# Reading a nanobody interface on a poly(ADP-ribose) polymerase

We begin with a nanobody of 113 residues, modelled with all three of its CDR loops resting against a poly(ADP-ribose) polymerase from Dictyostelium purpureum. The target sequence may represent just one domain of that protein.

Target: MTPGNEKRRFHGTKIQCSLGINGNTNICTSSTCAVCRIIETSFILPVHSNKSHFLRFGPGIYFSSVSSKSNDYTNVLNGNKYMFLANVLVGKGEKYANNNQNITSPNPGYDSVLGETGFALNHDELIVYNIDQAKPSYLIIYS

Starting nanobody: QVQLVESGGGLVQPGRSLRLSCAASGYNFSYLSMAWYRQAPGKQRELVASIYIFGVTKYADSVKGRFTISRDNGKNTVYLQMNSLKPEDTAVYYCNVYYGNYWGQGTQVTVSS

This is the structural model for those sequences.
Amino acid sequence: MTPGNEKRRFHGTKIQCSLGINGNTNICTSSTCAVCRIIETSFILPVHSNKSHFLRFGPGIYFSSVSSKSNDYTNVLNGNKYMFLANVLVGKGEKYANNNQNITSPNPGYDSVLGETGFALNHDELIVYNIDQAKPSYLIIYS
Amino acid sequence: QVQLVESGGGLVQPGRSLRLSCAASGYNFSYLSMAWYRQAPGKQRELVASIYIFGVTKYADSVKGRFTISRDNGKNTVYLQMNSLKPEDTAVYYCNVYYGNYWGQGTQVTVSS
């Protein structure tokens, strides 16, 4: 990993508890509450991925530079959505213009995947494949 | 590319203490939640203690109040302070990333009179 290419990126995900409701700061123990699992353990590689439907670049951890894109991965519970701002060690990014669901790591010499979607987008998706490449920094609770 | 090296094990009498260390290399250590596991002869490996990136710690019931997990991100090291050792604590102790599959050689702890 080449040091010095650390970026802040958004990660939207699912909540299954009352964290942030009525002053609640307790993280839950539910295995299905991704927000609380990420707070507890940091990011892990997907273990429940339905990758034929959701993982355009295989089983990695997905981030975006634009909060509106990360919003697509959130759910609403009790009127709120939950999004992380994460520090991500991008290193040398390998650019992809087309989906490739079979990726399990970048090619040798690269540290991450940069995915481009549509004609109006730069490489808006950032995918890392090692758990030591990203950590949550802030949890954003919004509606 | 990732290595975990455990140390600090040994033979001790019941009631004594040991401090285990785990040096990590090839990791961005401050990005990882870490854990200690142990495996006694003929038994499955079990989680002993974990420490998350925000400093929250958790312990198996069998070690609560006796063991303390800590970390030093500047040294890429996680520690397990083991007090009031009992014969049932005899095992090979391993550190790992929480939910990780990277196993080192471990360090033997033997508690006997």

Every structure and outcome we discuss comes from computational prediction of the interface, with nothing measured. Residues are numbered sequentially along each chain, without an antibody numbering scheme.

Picture two neighbouring patches on the target. One comprises the I131–Q133 loop and strand residues E6, N87, L89 and A134–P136. The nanobody covers it with N28, Y31 and L32 from CDR1, helped by I53, F54 and V97. The other runs from helical I39–T41 into the S42–I44 loop, and meets the nanobody's S33, Y52, I53, K58, Y98 and Y99.

All edits are to the nanobody. Each variant is built on, and compared with, the best design so far, which we call the reference.

## 1. S33F

S33, in CDR1, lies against the target's T41 and hydrogen-bonds to its backbone. Putting phenylalanine here is expected to reduce affinity.

The variant has no reliable pose, so we cannot read its contacts. A large ring without a hydroxyl probably suits this close approach to the backbone poorly. We keep serine.

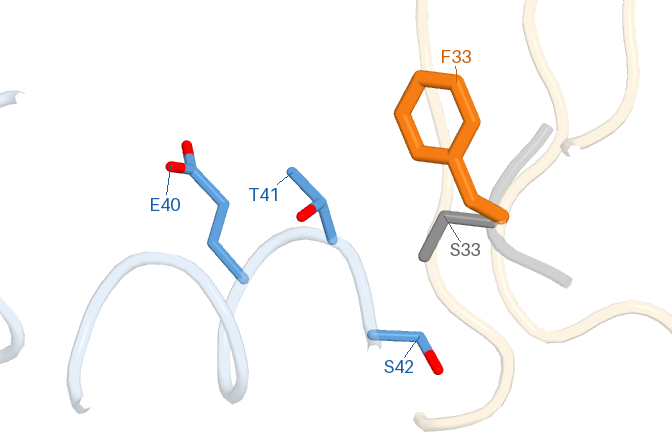
S33F overlaid on the earlier pose near target E40, T41 and S42, with the old side chain gray, the new one orange and target residues blue. These views use one predicted model apiece and draw its polar contacts as dashes; the text goes by what most predictions agree on, which may be fewer bonds.

## 2. Y52N

In CDR2, Y52 leans on the target's E40 and hydrogen-bonds to it. Asparagine in its place is expected to enhance affinity, and this variant becomes the reference.

N52 bonds to the backbone of target I39, while the neighbouring I53 gains contact with target K135. A short amide may let the loop settle closer to the helix than tyrosine does.

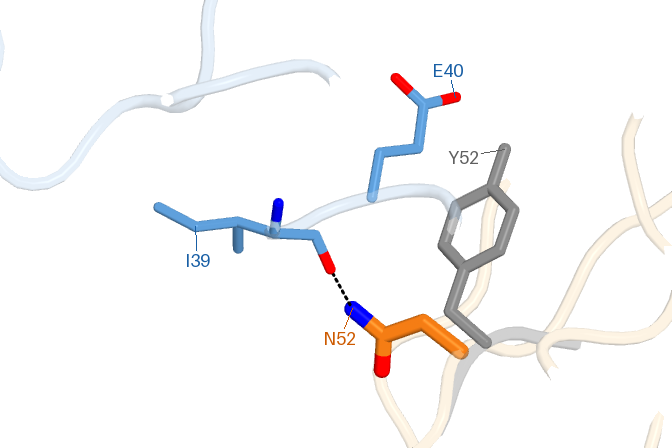
Y52N beside target I39 and E40.

## 3. Y27H and F54G

Here two aromatic residues change: Y27 in CDR1, which touches target D132, and F54 in CDR2, which rests on target P136. Together, the edits are expected to reduce affinity sharply, and we keep neither.

No convincing pose emerges. Glycine removes a ring that pairs well with proline and may loosen the loop, but we cannot separate its effect from the histidine's.

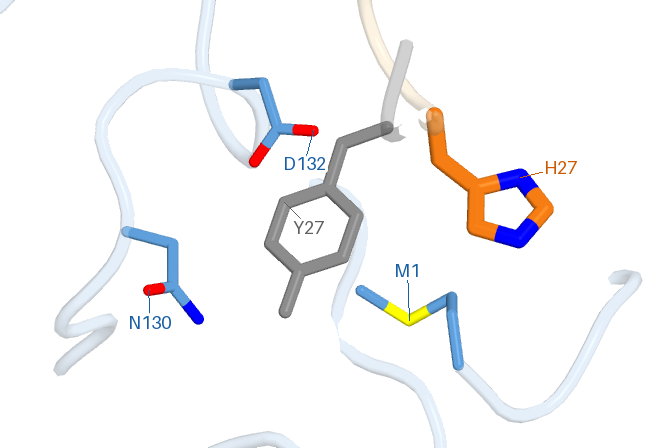
Y27H overlaid on the earlier pose near target M1, N130 and D132.

## 4. Y27R and Y99D

Now Y27, against target D132, becomes arginine, and CDR3's Y99, against target T41, becomes aspartate. We expect reduced affinity from this pair, so the reference stands.

You might imagine arginine pairing with D132, but it contacts target M1 instead. D99 only grazes T41. Although the nanobody's Y102 picks up target I131, N28 loses its backbone hydrogen bond to D132 and Y31 leaves target N87. That weakened CDR1 contact may explain the result, whichever edit causes it.

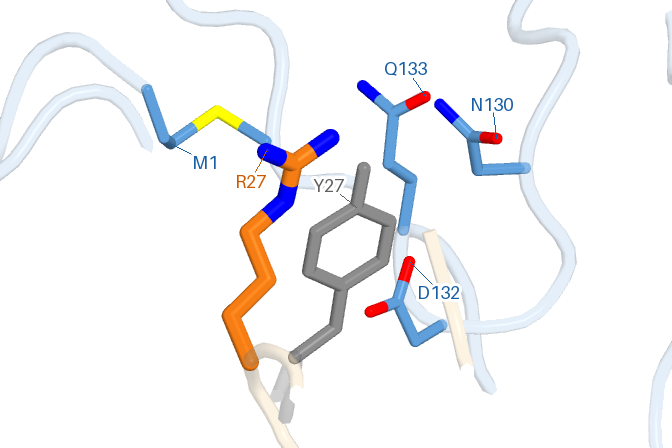
Y27R with target M1, N130, D132 and Q133.

## 5. N28D

N28, in CDR1, nestles against target L89 and D132, and its backbone hydrogen-bonds to D132. With aspartate here, a large reduction in affinity is expected.

The pose becomes uncertain. The shape hardly changes, so charge is the likely problem: we have placed one carboxylate beside another and removed an amide donor. Asparagine stays.

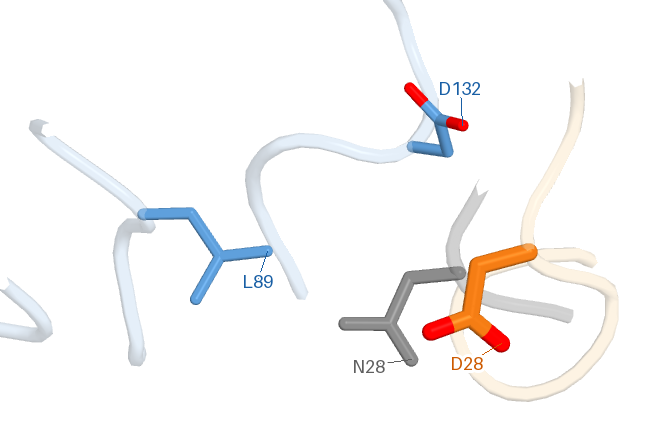
N28D beside target L89 and D132.

## 6. Y27S and Y99Q

We take the same two tyrosines, Y27 on target D132 and Y99 on target T41, to serine and glutamine. This combination is expected to enhance affinity, and both edits enter the reference.

S27 merely brushes D132. Q99 hydrogen-bonds to the backbone of target T41 and F43 and lies against T41, I44 and I131, linking the two patches. The nanobody's Y102 gains I131 as V97 lets go, and S33 loses a bond to the backbone of target E40. Glutamine's flexible, neutral amide looks well suited to this stretch of backbone, though this variant cannot divide the credit.

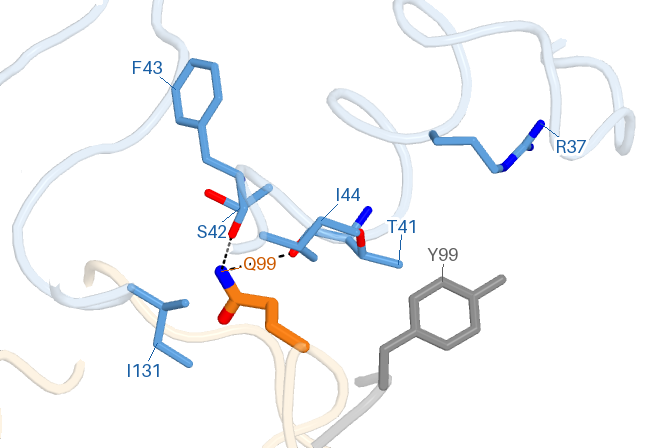
Y99Q among target R37, T41, S42, F43, I44 and I131.

## 7. L32I

L32, in CDR1, sits against target I131 and D132. Even the modest switch to isoleucine is expected to reduce affinity, and leucine remains.

I32 keeps the same partners, and CDR3's V97 and Y98 gain contacts with target I131 and E40. However, Q99 loses its hydrogen bonds to the T41 and F43 backbone. Branching nearer the main chain may nudge CDR3 out of place.

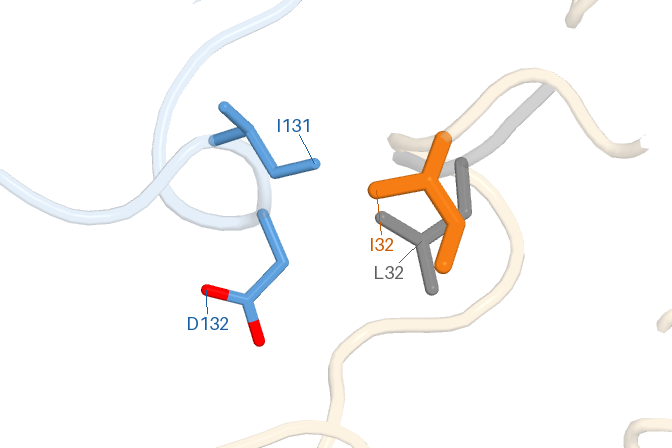
L32I against target I131 and D132.

## 8. N52H and I53Y

In CDR2, N52 bonds to the backbone of target I39 and E40, while I53 contacts S42, K135 and P136. Replacing them with histidine and tyrosine is expected to reduce affinity. Neither carries forward.

Locally, things look fine: both new residues keep the old partners, and Y53 adds a bond to the I39 backbone. But S33 loses target T41, and F54 loses P136. The added bulk seems to displace the neighbours.

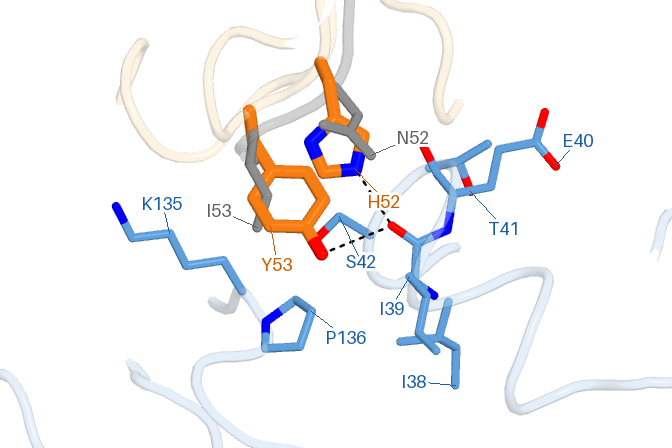
N52H and I53Y with target I38–S42, K135 and P136.

## 9. Y31Q

Y31, in CDR1, hydrogen-bonds to target E6 and spreads across L89 and D132–K135. For glutamine at this position, the expectation is greatly reduced affinity.

The model finds no dependable pose. Glutamine can form hydrogen bonds, but presumably cannot replace the broad face of the ring. We retain tyrosine.

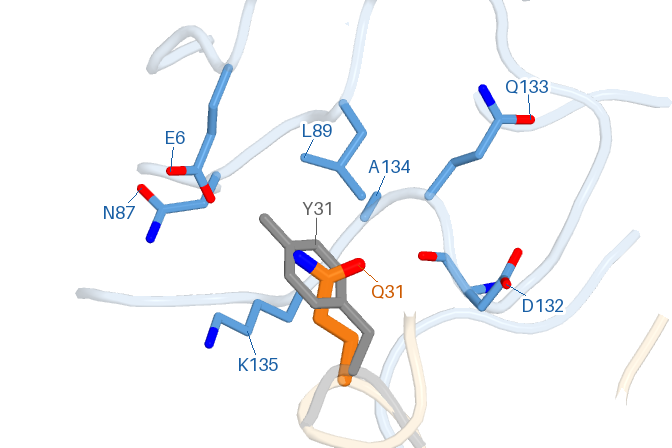
Y31Q overlaid on the earlier pose near target E6, N87, L89 and D132–K135.

## 10. G26Y and S33T

Both edits fall in CDR1, where G26 has no lasting target contact and S33 bonds to the backbone of target T41. Affinity is expected to drop steeply, so we set the pair aside.

Y26 only skims target D132, and T33 preserves serine's contacts. Elsewhere, V97 regains target I131, but N28 loses a hydrogen bond to D132 and Q99 loses T41. Threonine's extra methyl could crowd that spot, although the tyrosine may contribute too.

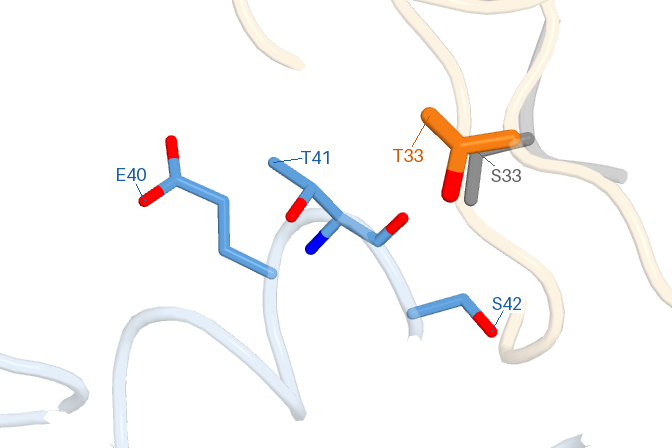
S33T near target E40, T41 and S42.

## 11. G26Y and Y98K

G26, with no stable partner, again becomes tyrosine, while CDR3's Y98, resting on target T41, becomes lysine. Enhanced affinity is expected here, and we carry both edits forward.

The contacts do not explain the gain. Y26 has no consistent partner, K98 still touches T41, and Q99 actually loses T41. Lysine might complement the nearby target E40, but no salt bridge from K98 appears. Since Y26 is tolerated here, suspicion for the previous result shifts toward S33T or that particular combination.

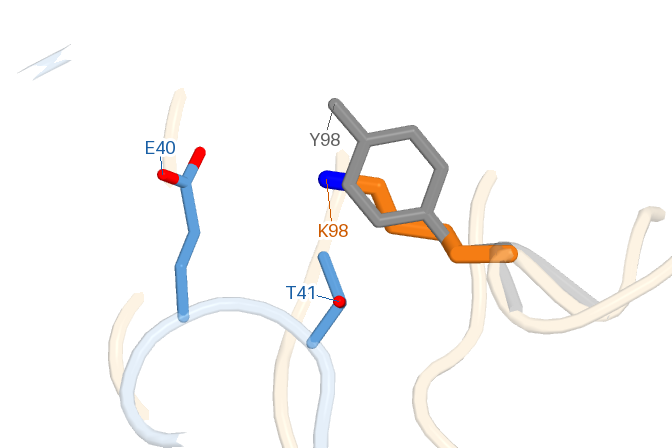
Y98K near target E40 and T41.

## 12. S27Y

S27 has only a glancing contact with target D132. Restoring the original tyrosine is expected to reduce affinity, so serine stays.

Y27 contacts target M1, as arginine did. Meanwhile Y26 gains D132, and Q99 touches T41 and bonds to S42. Added contacts evidently need not help. A small residue may simply fit this edge better, at least beside Y26.

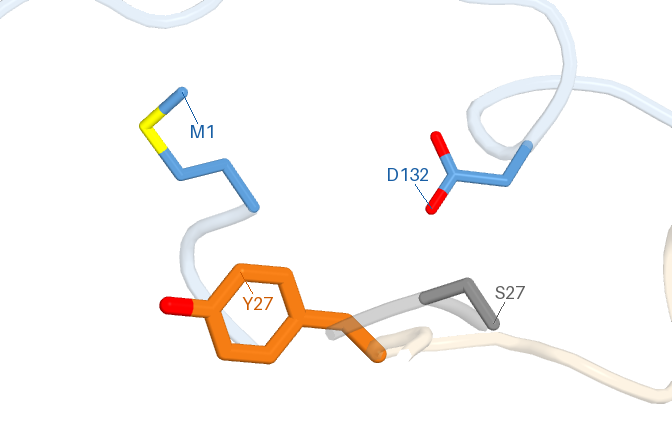
S27Y with target M1 and D132.

## 13. N52H and F54I

Back in CDR2, histidine replaces N52, which bonds to the backbone of target I39 and E40, and isoleucine replaces F54, which covers P136. The pair is expected to reduce affinity substantially and is dropped.

H52 keeps the I39 bond and touches E40 without bonding to its backbone. I54 makes no sustained contact. Losing the ring on proline is a plausible cost, but histidine may share responsibility.

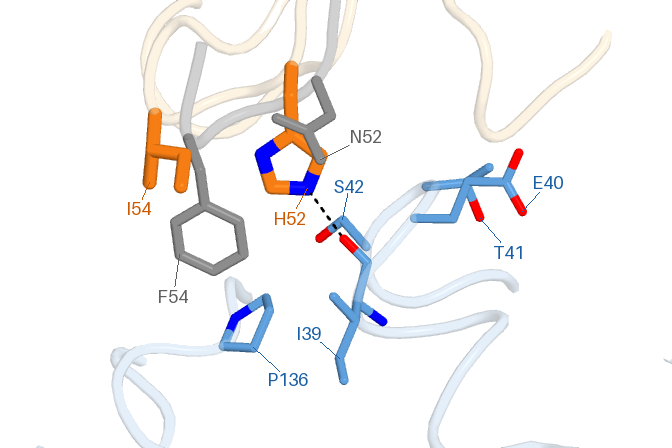
N52H and F54I with target I39–S42 and P136.

## 14. Y31L and L32I

Y31 bonds to target E6 and covers N87, L89 and D132–K135, while L32 meets I131 and D132. Changing them to leucine and isoleucine, we expect a major reduction in affinity. The reference is unchanged.

I32 keeps its partners, but L31 gives up E6, N87 and A134. N28 and N52 also lose hydrogen bonds, and I53 leaves target P136, despite gains at Y26 and Q99. Isoleucine was already unfavourable alone, and leucine probably adds to the cost by lacking tyrosine's reach and hydroxyl.

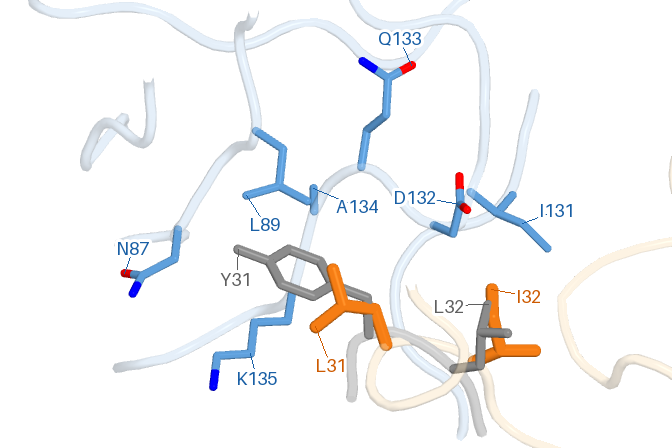
Y31L and L32I against target N87, L89 and I131–K135.

## 15. Y31D

Next, aspartate replaces Y31, with its bond to target E6 and its contacts from N87 and L89 to D132–K135. This edit is expected to reduce affinity severely, and we discard it.

No pose is trustworthy. Target K135 might seem an attractive partner, but E6 and D132 are also close. Charge repulsion likely compounds the loss of the ring.

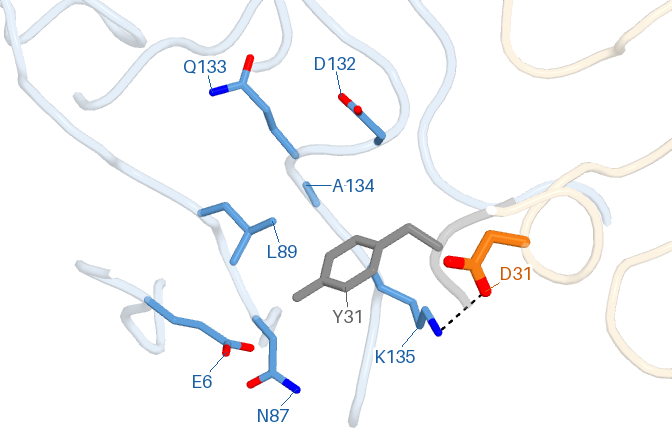
Y31D near target E6, N87, L89 and D132–K135.

## 16. S27N

S27, just brushing target D132, now becomes asparagine. Reduced affinity is the expected result, and we stay with serine.

N27 finds no regular partner, while Y26 gains D132 and Q99 gains target T41. These contacts leave the decline unexplained, though it fits a preference for a small side chain here.

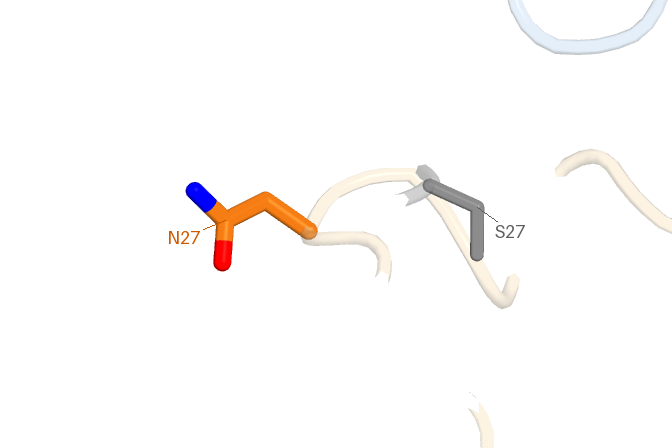
S27N, with the old binder overlaid on the new pose and no target residue close enough to draw.

## 17. Y31L and Q99Y

Leucine replaces Y31, which bonds to target E6 and covers the strand patch. Tyrosine replaces Q99, which bonds to the backbone of target F43 and touches I44 and I131. Affinity is expected to fall heavily, so neither edit is kept.

The variant cannot be placed with confidence. Earlier designs bearing Y99 did have a pose, which makes losing Y31 the stronger suspect, though both edits may matter.

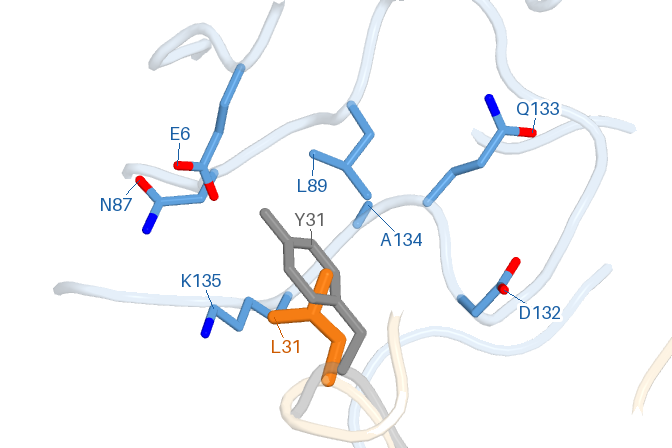
Y31L overlaid on the earlier pose near target E6, N87, L89 and D132–K135.

## 18. I53M and F54V

In CDR2, I53 lies against target K135 and P136, and F54 also meets P136. Methionine and valine here are expected to reduce affinity greatly, and the reference holds.

Again, there is no reliable pose. Both replacements are hydrophobic, so shape probably matters: valine is much shorter than phenylalanine, and methionine is more flexible than isoleucine. Their separate effects remain unknown.

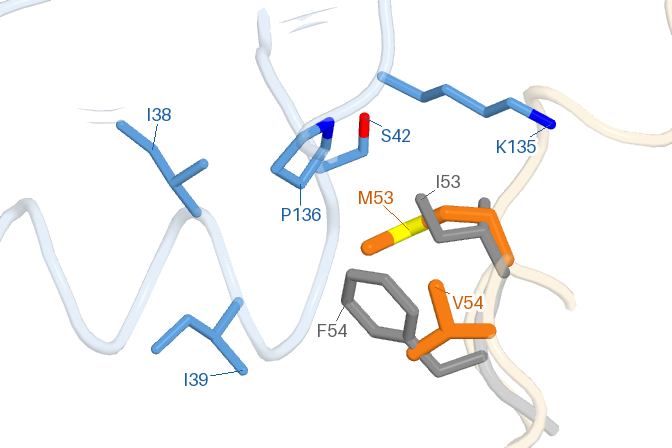
I53M and F54V near target I38, I39, S42, K135 and P136.

## What this target wants

The best design overall is variant 11, carrying G26Y, Y27S, Y52N, Y98K and Y99Q. Its expected affinity is far greater than the starting design's, and its predicted interface is moderately confident.

Final nanobody: QVQLVESGGGLVQPGRSLRLSCAASYSNFSYLSMAWYRQAPGKQRELVASINIFGVTKYADSVKGRFTISRDNGKNTVYLQMNSLKPEDTAVYYCNVKQGNYWGQGTQVTVSS

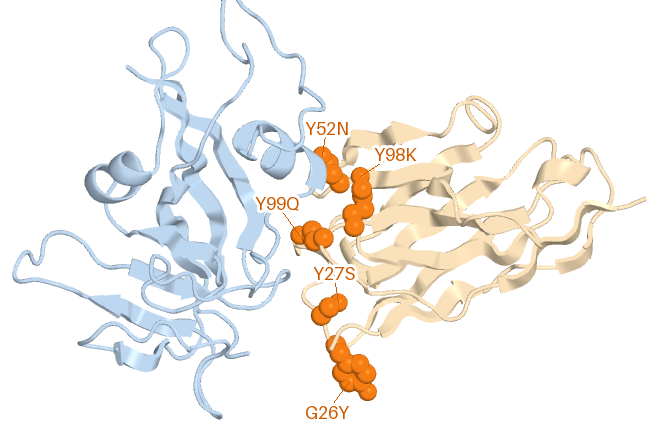
The final complex, with the target pale blue, the nanobody pale orange and side chains that differ from the start as orange spheres.

On the patch around target D132, the predictions favor a neutral amide at nanobody position 28, leucine at 32, and a tyrosine at 31 that spans the strands and reaches E6. They favor keeping I53 and F54 over target P136, although those positions were only changed in pairs.

Along target I39–I44, they favor neutral polar side chains that bond to the backbone: serine at 33, asparagine at 52 and, with less direct evidence, glutamine at 99. The nanobody's K58 retains its salt bridge to target E40 but was never varied. Serine is preferred at 27, while Y26 and K98 are supported only as a pair.

The predictions argue against negative charge near target D132 and E6, extra bulk at nanobody position 33, and giving up the rings at 31 or 54. They also discourage edits that keep their own contacts while dislodging those of their neighbours.